Researcher: The target is a two-component system response regulator from Bifidobacterium.

Target sequence: MDDDVSMATDRRYTLGIVDNDPLVADFLAHGFANTPMDVLWALTDAGQALTRCGQEGTHPAIVLTDIEMPGMNGRELFHTLRERHPEMVAIGISAFPDLVAEPGLVVLPKESRVEEIVRLAGMLLHDDSLTRWFPQSPHANPLSDAELRALDCYAQGKTMLAICHLMNVSESSVKTFVKRACRKLNVHSRTEAIVTCVRNNWI

Starting minibinder: MKISKESVIRAFRYLGGDYDLDSILSPSEIREFAELFEKYAAENPDKSPSEYYEAMKKMFEEFLKEKRQ

The predicted pose of the binder on its target:
Amino acid sequence: MDDDVSMATDRRYTLGIVDNDPLVADFLAHGFANTPMDVLWALTDAGQALTRCGQEGTHPAIVLTDIEMPGMNGRELFHTLRERHPEMVAIGISAFPDLVAEPGLVVLPKESRVEEIVRLAGMLLHDDSLTRWFPQSPHANPLSDAELRALDCYAQGKTMLAICHLMNVSESSVKTFVKRACRKLNVHSRTEAIVTCVRNNWI
Amino acid sequence: MKISKESVIRAFRYLGGDYDLDSILSPSEIREFAELFEKYAAENPDKSPSEYYEAMKKMFEEFLKEKRQ
């Protein structure tokens, strides 16, 4: 086993998610899959979150909570966490972030992207590896999935007809994907676009 | 589970991580997709959130193909 792999300097942090919308809670957890965050749980209830925070093995370094929740809301959760687990970092999400923010509780708008959340956590934890974290997944580059897939197929040597078959799209769609990719990358040819993607480890 | 259009729009932003919907779809296209998924969810209420995640990925890919052809 090569010990050098562990020296990538990227520290991982445990995260708990609370949002009373079960679809949002689950999808948000998926959003962190390619980040320095390990989601321990995603729950719809603040009381359940308090229980998990009190248990060894499910005690996260960071709690990300929606503020507007029935029963115990996110501010009440924050106050209880501060009392019981003052070492935890809490981040709120709200439709009204300026109205619900308070000392010790930074609140982001509901439109916040995962990278913004990771970077805020880094600021609060005083960890530059998170504060300067930049997505390295295909979804974080300027290209859409379709644009990247089309370029990846060309990079593999596929013909236009093979690409249309593999992607189940028309030739005009493939041409559009490549044209848009070139525009987004500020390059003038498909070959330049492919080189850019390879150099950035997007393909 | 019971899924609203607003829930779909919120959740959709996390499909595939740092996905910028505003660069890909107009506001009306985003609402159109949310209506399609809301209908799917109403017809498939026994799915888990993770099953909805996979379904939304597939449905979004199909939606893009239709809009871009």
């Amino acid at each position: 086993m090569d010990d050098d792999v562990s020296m990538a300097t990227d520290r991982r942090y445990t995260l708990g998610i609370v949002d009373n919308d079960p679809l949002v809670a689950d999808f948000l957890a998926h959003g962190f899959a390619n980040t320095p965050m390990d989601v321990l749980w995603a729950l719809t209830d603040a009381g359940q979150a308090l229980t998990r925070c009190g248990q060894e093995g499910t005690h996260p370094a960071i709690v990300l909570t929606d503020i507007e929740m029935p029963g115990m809301n996110g501010r009440e959760l924050f106050h209880t966490l501060r009392e019981r687990h003052p070492e935890m970092v809490a981040i709120g999400i709200s439709a009204f972030p300026d109205l619900v923010a308070e000392p010790g509780l930074v609140v982001l708008p509901k439109e916040s992207r995962v990278e913004e959340i990771v970077r805020l956590a880094g600021m609060l934890l005083h960890d530059d590896s998170l504060t300067r974290w930049f997505p390295q997944s295909p979804h974080a580059n300027p290209l859409s999935d379709a644009e990247l897939r089309a370029l990846d197929c060309y990079a593999q040597g596929k013909t236009m007809l093979a690409i249309c078959h593999l992607m189940n799209v028309s030739e005009s769609s493939v041409k559009t994907f490549v044209k848009r990719a070139c525009r987004k990358l500020n390059v003038h040819s498909r070959t330049e676009a492919i080189v850019t993607c390879v150099r950035n480890n997007w393909i | 589970m019971k899924i609203s259009k607003e829930s779909v729009i919120r959740a959709f932003r996390y499909l595939g991580g740092d996905y910028d919907l505003d660069s890909i779809l107009s506001p009306s296209e985003i609402r159109e997709f949310a209506e399609l998924f809301e209908k799917y969810a109403a017809e498939n209420p026994d799915k888990s959130p993770s099953e909805y995640y996979e379904a939304m990925k597939k449905m979004f890919e199909e939606f893009l193909k239709e809009k871009r052809q």

Modeller: Every structure and outcome here comes from computational prediction, not from an assay.

Researcher: What happens with binder Arg13 to Tyr in helix 1 and Asp18 to Gly in the following loop?

Modeller: The pair is predicted to impair binding. Position 13 has no steady contact either way, and position 18 only grazes the target. Binder Tyr19 gains target Pro138 while binder Arg10 stops packing against target Lys110, but the cause is unclear.

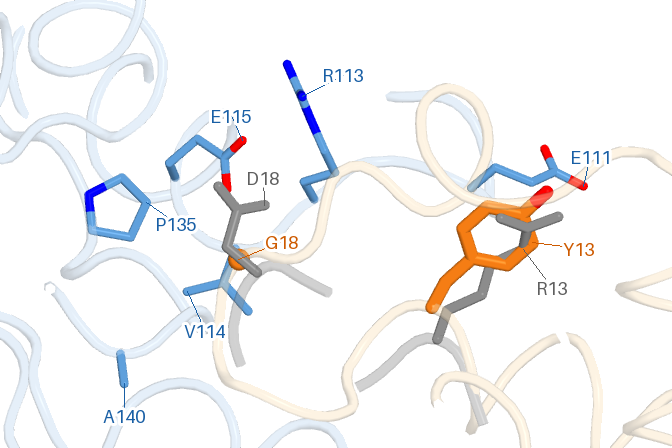
Arg13 to Tyr and Asp18 to Gly near target Arg113, Glu115 and Pro135, with old side chains gray, new ones orange and target residues blue. Dashes in these pictures mark polar contacts in a single prediction; only those that persist from model to model count as bonds in the text.

Researcher: And Tyr14 to Lys in helix 1, with Glu61 to Asp in helix 3?

Modeller: That scores far below the start, with no reliable placement. Binder Tyr14 lies against target Phe27, Leu28 and Val114, whereas Glu61 has no steady partner, so losing the ring from that hydrophobic patch probably contributes.

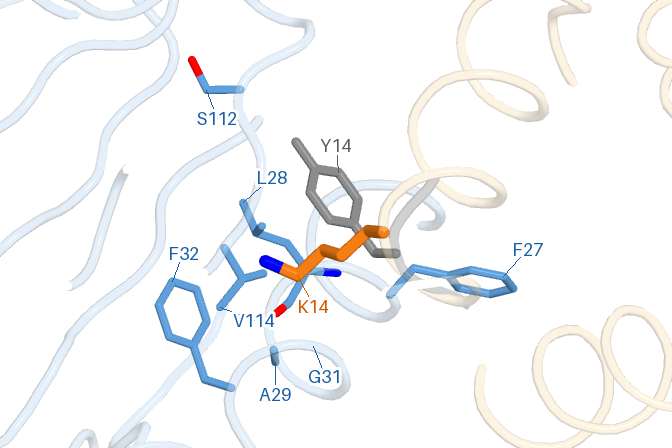
Tyr14 to Lys, overlaid on the earlier pose beside target Phe27, Leu28 and Val114.

Researcher: What about Ser7 to Ala and Leu15 to Lys in helix 1, plus Gly17 to Asn in the loop?

Modeller: The predicted effect is strongly negative, and the pose becomes uncertain. Alanine cannot keep serine's hydrogen bond to target Asp21, and lysine may bring charge near target Phe27. Gly17 only brushes target Gly31. No substitution can be singled out.

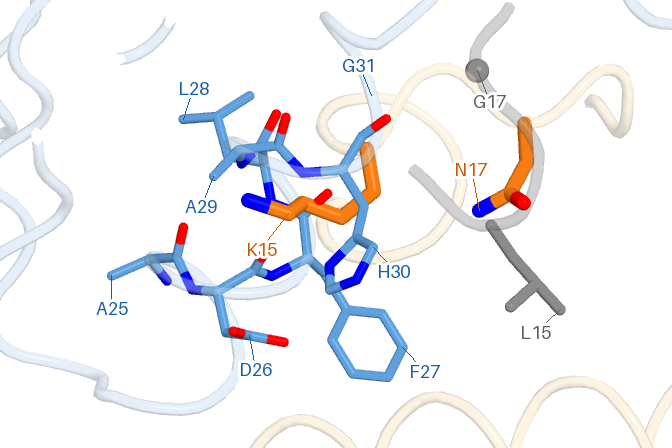
Leu15 to Lys and Gly17 to Asn on the earlier pose, near target Phe27 and Gly31.

Researcher: Asp18 to Arg and Asp20 to Gln in the loop, with Ser50 to Tyr in helix 3?

Modeller: This is a much poorer predicted binder, without a dependable pose. It replaces the serine that hydrogen-bonds to target Asp26, and a more positive loop might sit badly beside target Arg113.

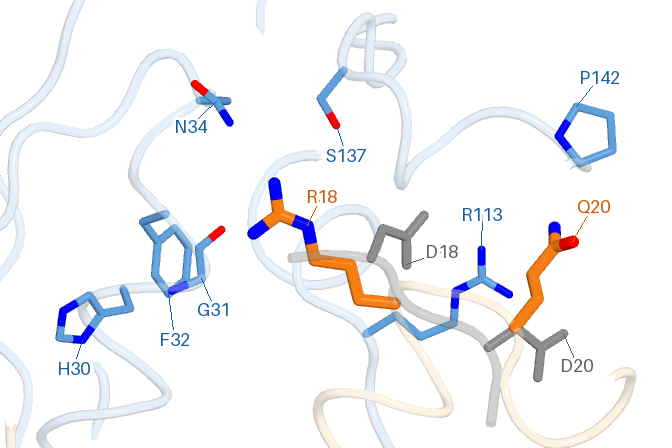
Asp18 to Arg and Asp20 to Gln on the earlier pose, near target Arg113 and Ser137.

Researcher: How about Ile3 to Val, near the binder's N-terminus, with Glu61 to Asp?

Modeller: This step is predicted to improve binding and becomes the running best. The shorter valine touches target Leu23 more lightly, and position 61 still has no steady partner, so the contacts don't explain the gain. Tolerance of Asp61 here does implicate Lys14 in the earlier loss.

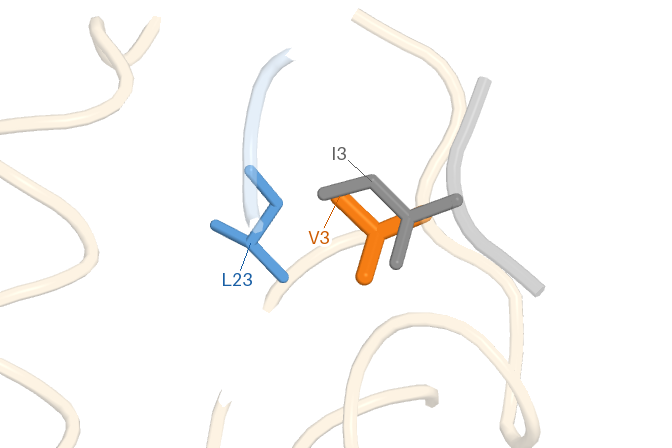
Ile3 to Val beside target Leu23.

Researcher: From there, Arg10 to Leu in helix 1 and Asp22 to Lys in the loop?

Modeller: It is predicted to bind far worse. Leucine still meets target Val24 but cannot form arginine's salt bridges to target Asp19 and Asp66, probably the main cost. Position 22 loses a faint contact with target Glu111.

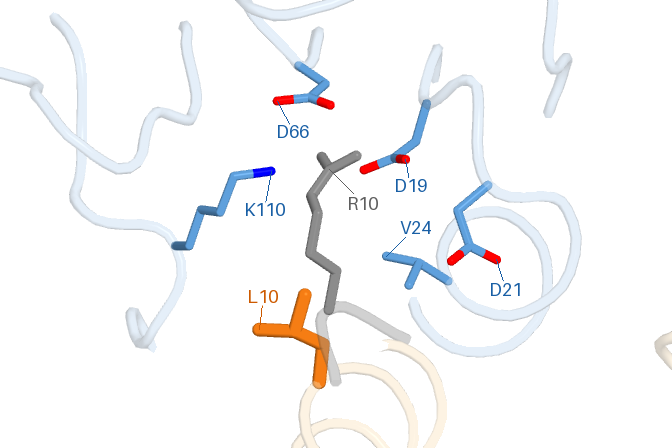
Arg10 to Leu among target Asp19, Val24, Asp66 and Lys110.

Researcher: Leu15 to His, together with Met56 to Ala in helix 3?

Modeller: That falls far below the running best. Histidine loses leucine's light touch on target Phe27, while Ala56 still reaches that ring. Thinner hydrophobic cover around it is a plausible explanation.

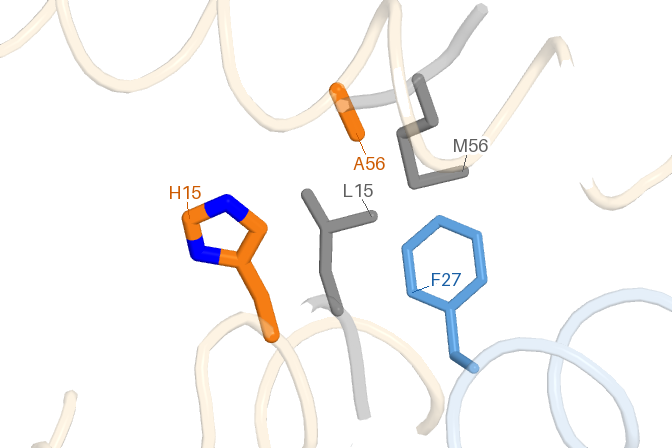
Leu15 to His and Met56 to Ala around target Phe27.

Researcher: What do Val8 to Ala and Arg10 to Ala do in helix 1?

Modeller: They are predicted to impair binding greatly. Position 8 grazes target Leu23 either way, but Ala10 loses the salt bridges and the binder shifts. This again suggests that the target's aspartates favor a positive partner.

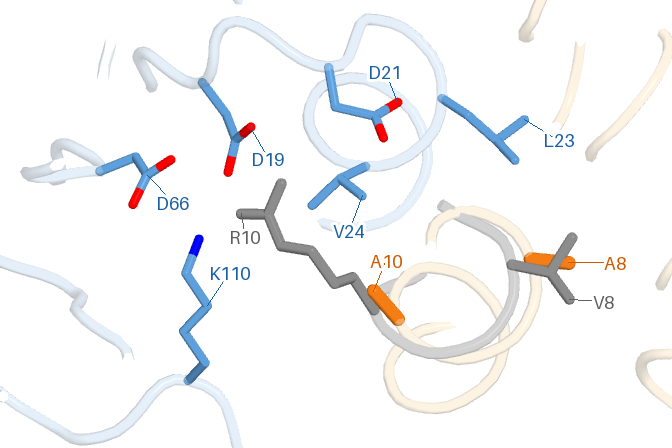
Val8 to Ala and Arg10 to Ala near target Asp19, Leu23 and Asp66.

Researcher: And Arg13 to Ala, Asp22 to Glu and, in helix 3, Pro49 to Ala?

Modeller: The variant scores far below the running best. Arg13's packing against target Glu111, present in the running best, fades with alanine. Ala49 keeps target Asp26, but the binder moves: Ser50 loses its hydrogen bond there, and Met1 and Tyr52 leave target Pro22 and Leu23 respectively. These losses may add up.

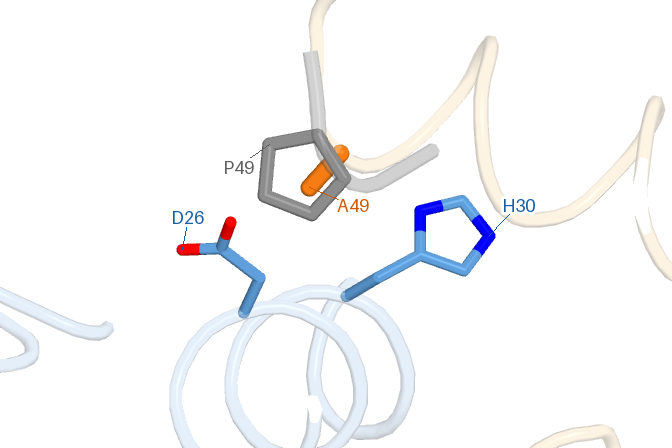
Pro49 to Ala near target Asp26 and His30, with the old binder overlaid on the new pose.

Researcher: What about Gly17 to Pro and Asp18 to Gly in the loop?

Modeller: The predicted effect is positive, and both carry forward. The pose shifts, with Pro17 resting against target Pro138 as position 18 releases target Pro135. A rigid proline beside a flexible glycine may suit this turn, though neither is tested alone.

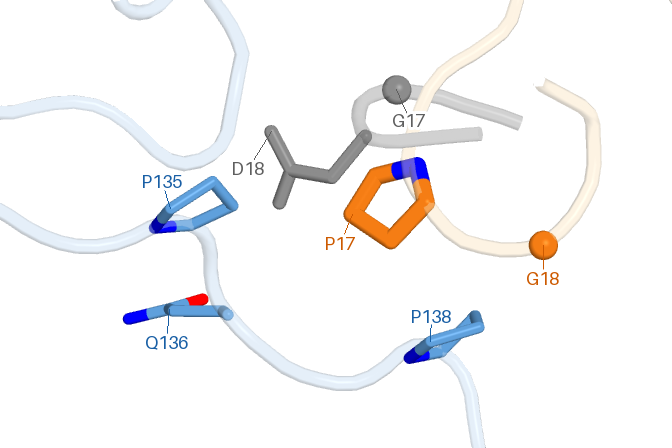
Gly17 to Pro and Asp18 to Gly near target Pro135 and Pro138, with the old binder on the new pose.

Researcher: Val8 to Ser, Tyr14 to Ile and Met56 to Ile?

Modeller: That is a far poorer predicted binder, with no trustworthy placement. Binder Tyr14 and Met56 both contact target Phe27. Isoleucine is hydrophobic too, but its short, branched shape may not fill the same space. Ser8 also adds polarity near target Leu23.

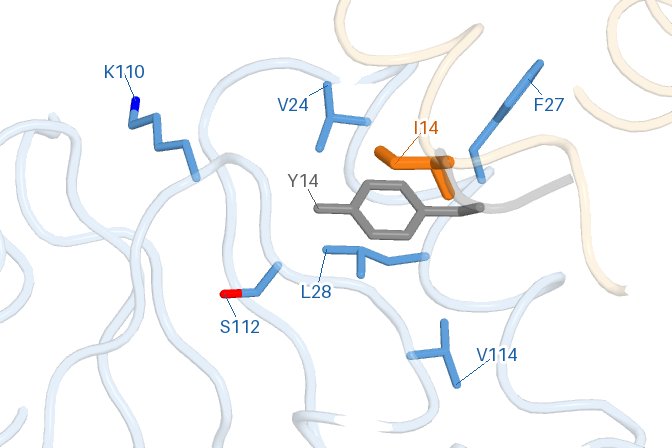
Tyr14 to Ile on the earlier pose, beside target Phe27, Leu28 and Val114.

Researcher: How do Arg13 to Val and Asp20 to Val fare?

Modeller: They are predicted to impair binding. The binder shifts, losing Arg13's packing against target Glu111 and Asp20's salt bridge to target Arg113. Neither valine finds a steady partner, perhaps because this charged surface offers them little.

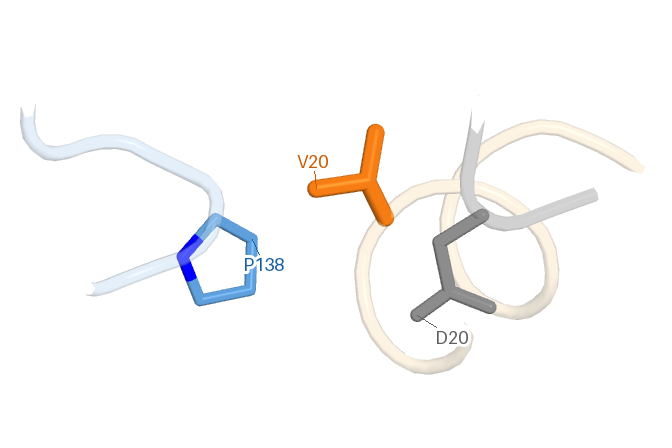
Asp20 to Val with target Pro138, the old binder overlaid on the new pose.

Researcher: And Arg10 to Asp with Tyr14 to Arg?

Modeller: Predicted binding is much worse, and no pose is reliable. Asp10 would put negative charge near target Asp19, while Arg14 would bring charge to the hydrophobic patch. Either could be responsible.

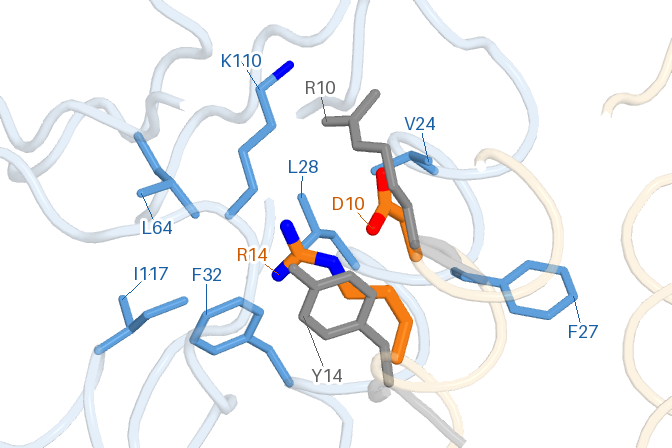
Arg10 to Asp and Tyr14 to Arg on the earlier pose, near target Val24, Phe27 and Lys110.

Researcher: Asp20 to Asn and Ser23 to Ala in the loop, with Pro49 to Gly?

Modeller: This scores above the running best and replaces it. Asn20 packs against target Arg113 without the salt bridge, Ala23 brushes target Val198, and Gly49 eases off target Asp26. Binder Val3 and Ser7 now pack against target Leu23, and binder Ile24 against target Val195, which may account for the gain.

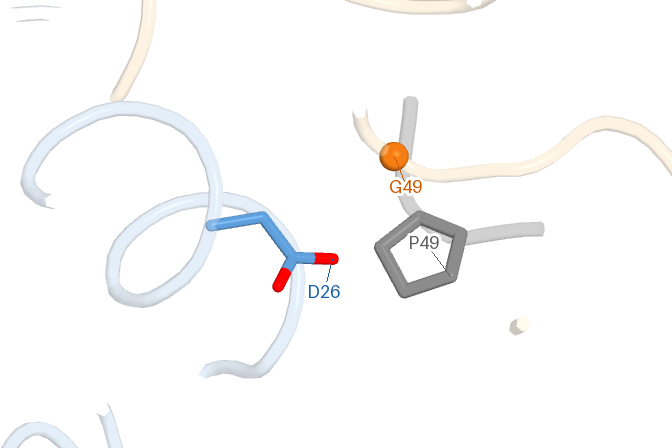
Pro49 to Gly beside target Asp26.

Researcher: What about Arg13 to Tyr with Tyr14 to Lys?

Modeller: It is predicted to bind worse. Tyr13 keeps target Glu111. Lys14 retains target Phe27 and Leu28 and hydrogen-bonds to the backbone of target Lys110 and Ser112, but loses Val114. As the pose shifts, binder Val3, Ala11 and Gly18 lose contacts with target Leu23, Val24 and Arg199 respectively. The new contacts apparently don't compensate.

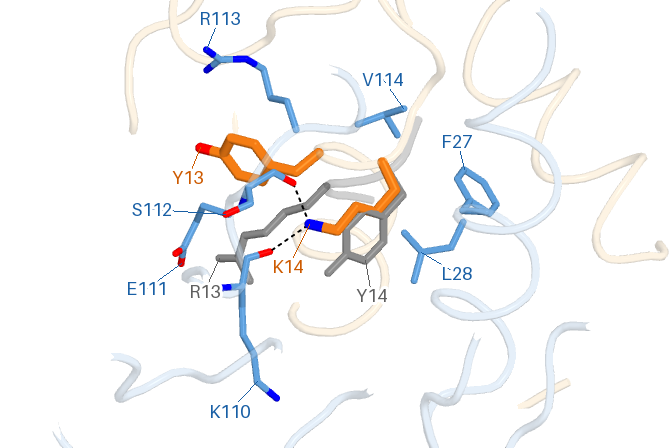
Arg13 to Tyr and Tyr14 to Lys near target Phe27, Lys110, Glu111 and Ser112.

Researcher: Which design is best overall?

Modeller: The one combining Ile3 to Val, Gly17 to Pro, Asp18 to Gly, Asp20 to Asn, Ser23 to Ala, Pro49 to Gly and Glu61 to Asp. It is predicted to bind far better than the start.

Final sequence: MKVSKESVIRAFRYLGPGYNLDAILSPSEIREFAELFEKYAAENPDKSGSEYYEAMKKMFDEFLKEKRQ

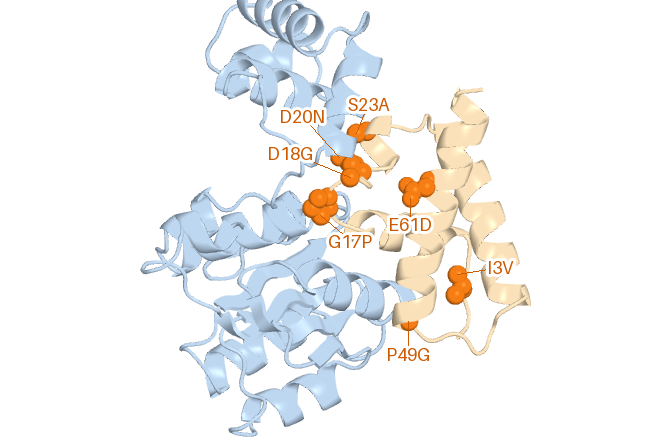
The final complex, with the target pale blue, the binder pale orange and changed side chains as orange spheres.

Researcher: What does this target want from a binder?

Modeller: The predictions favor hydrophobic cover over target Leu23, Val24, Phe27 and Leu28, supplied by binder Met1, Val3, Ala11, Leu15 and Met56 and the aromatic Tyr14, Tyr52 and Tyr53. Alongside it, they favor binder Arg10 facing target Asp19 and Asp66, with Ser7 hydrogen-bonding to target Asp21.

In the favored loop, binder Pro17 meets target Pro135 and Asn201, and binder Ile24 meets target Val195 and Val198. Target Arg199 makes a backbone hydrogen bond with binder Gly18 and a salt bridge with binder Asp61.

The predictions disfavor removing the positive charge at position 10, replacing the ring at 14, or thinning the packing around target Phe27. Because every step combines substitutions, these single-position preferences remain inferences.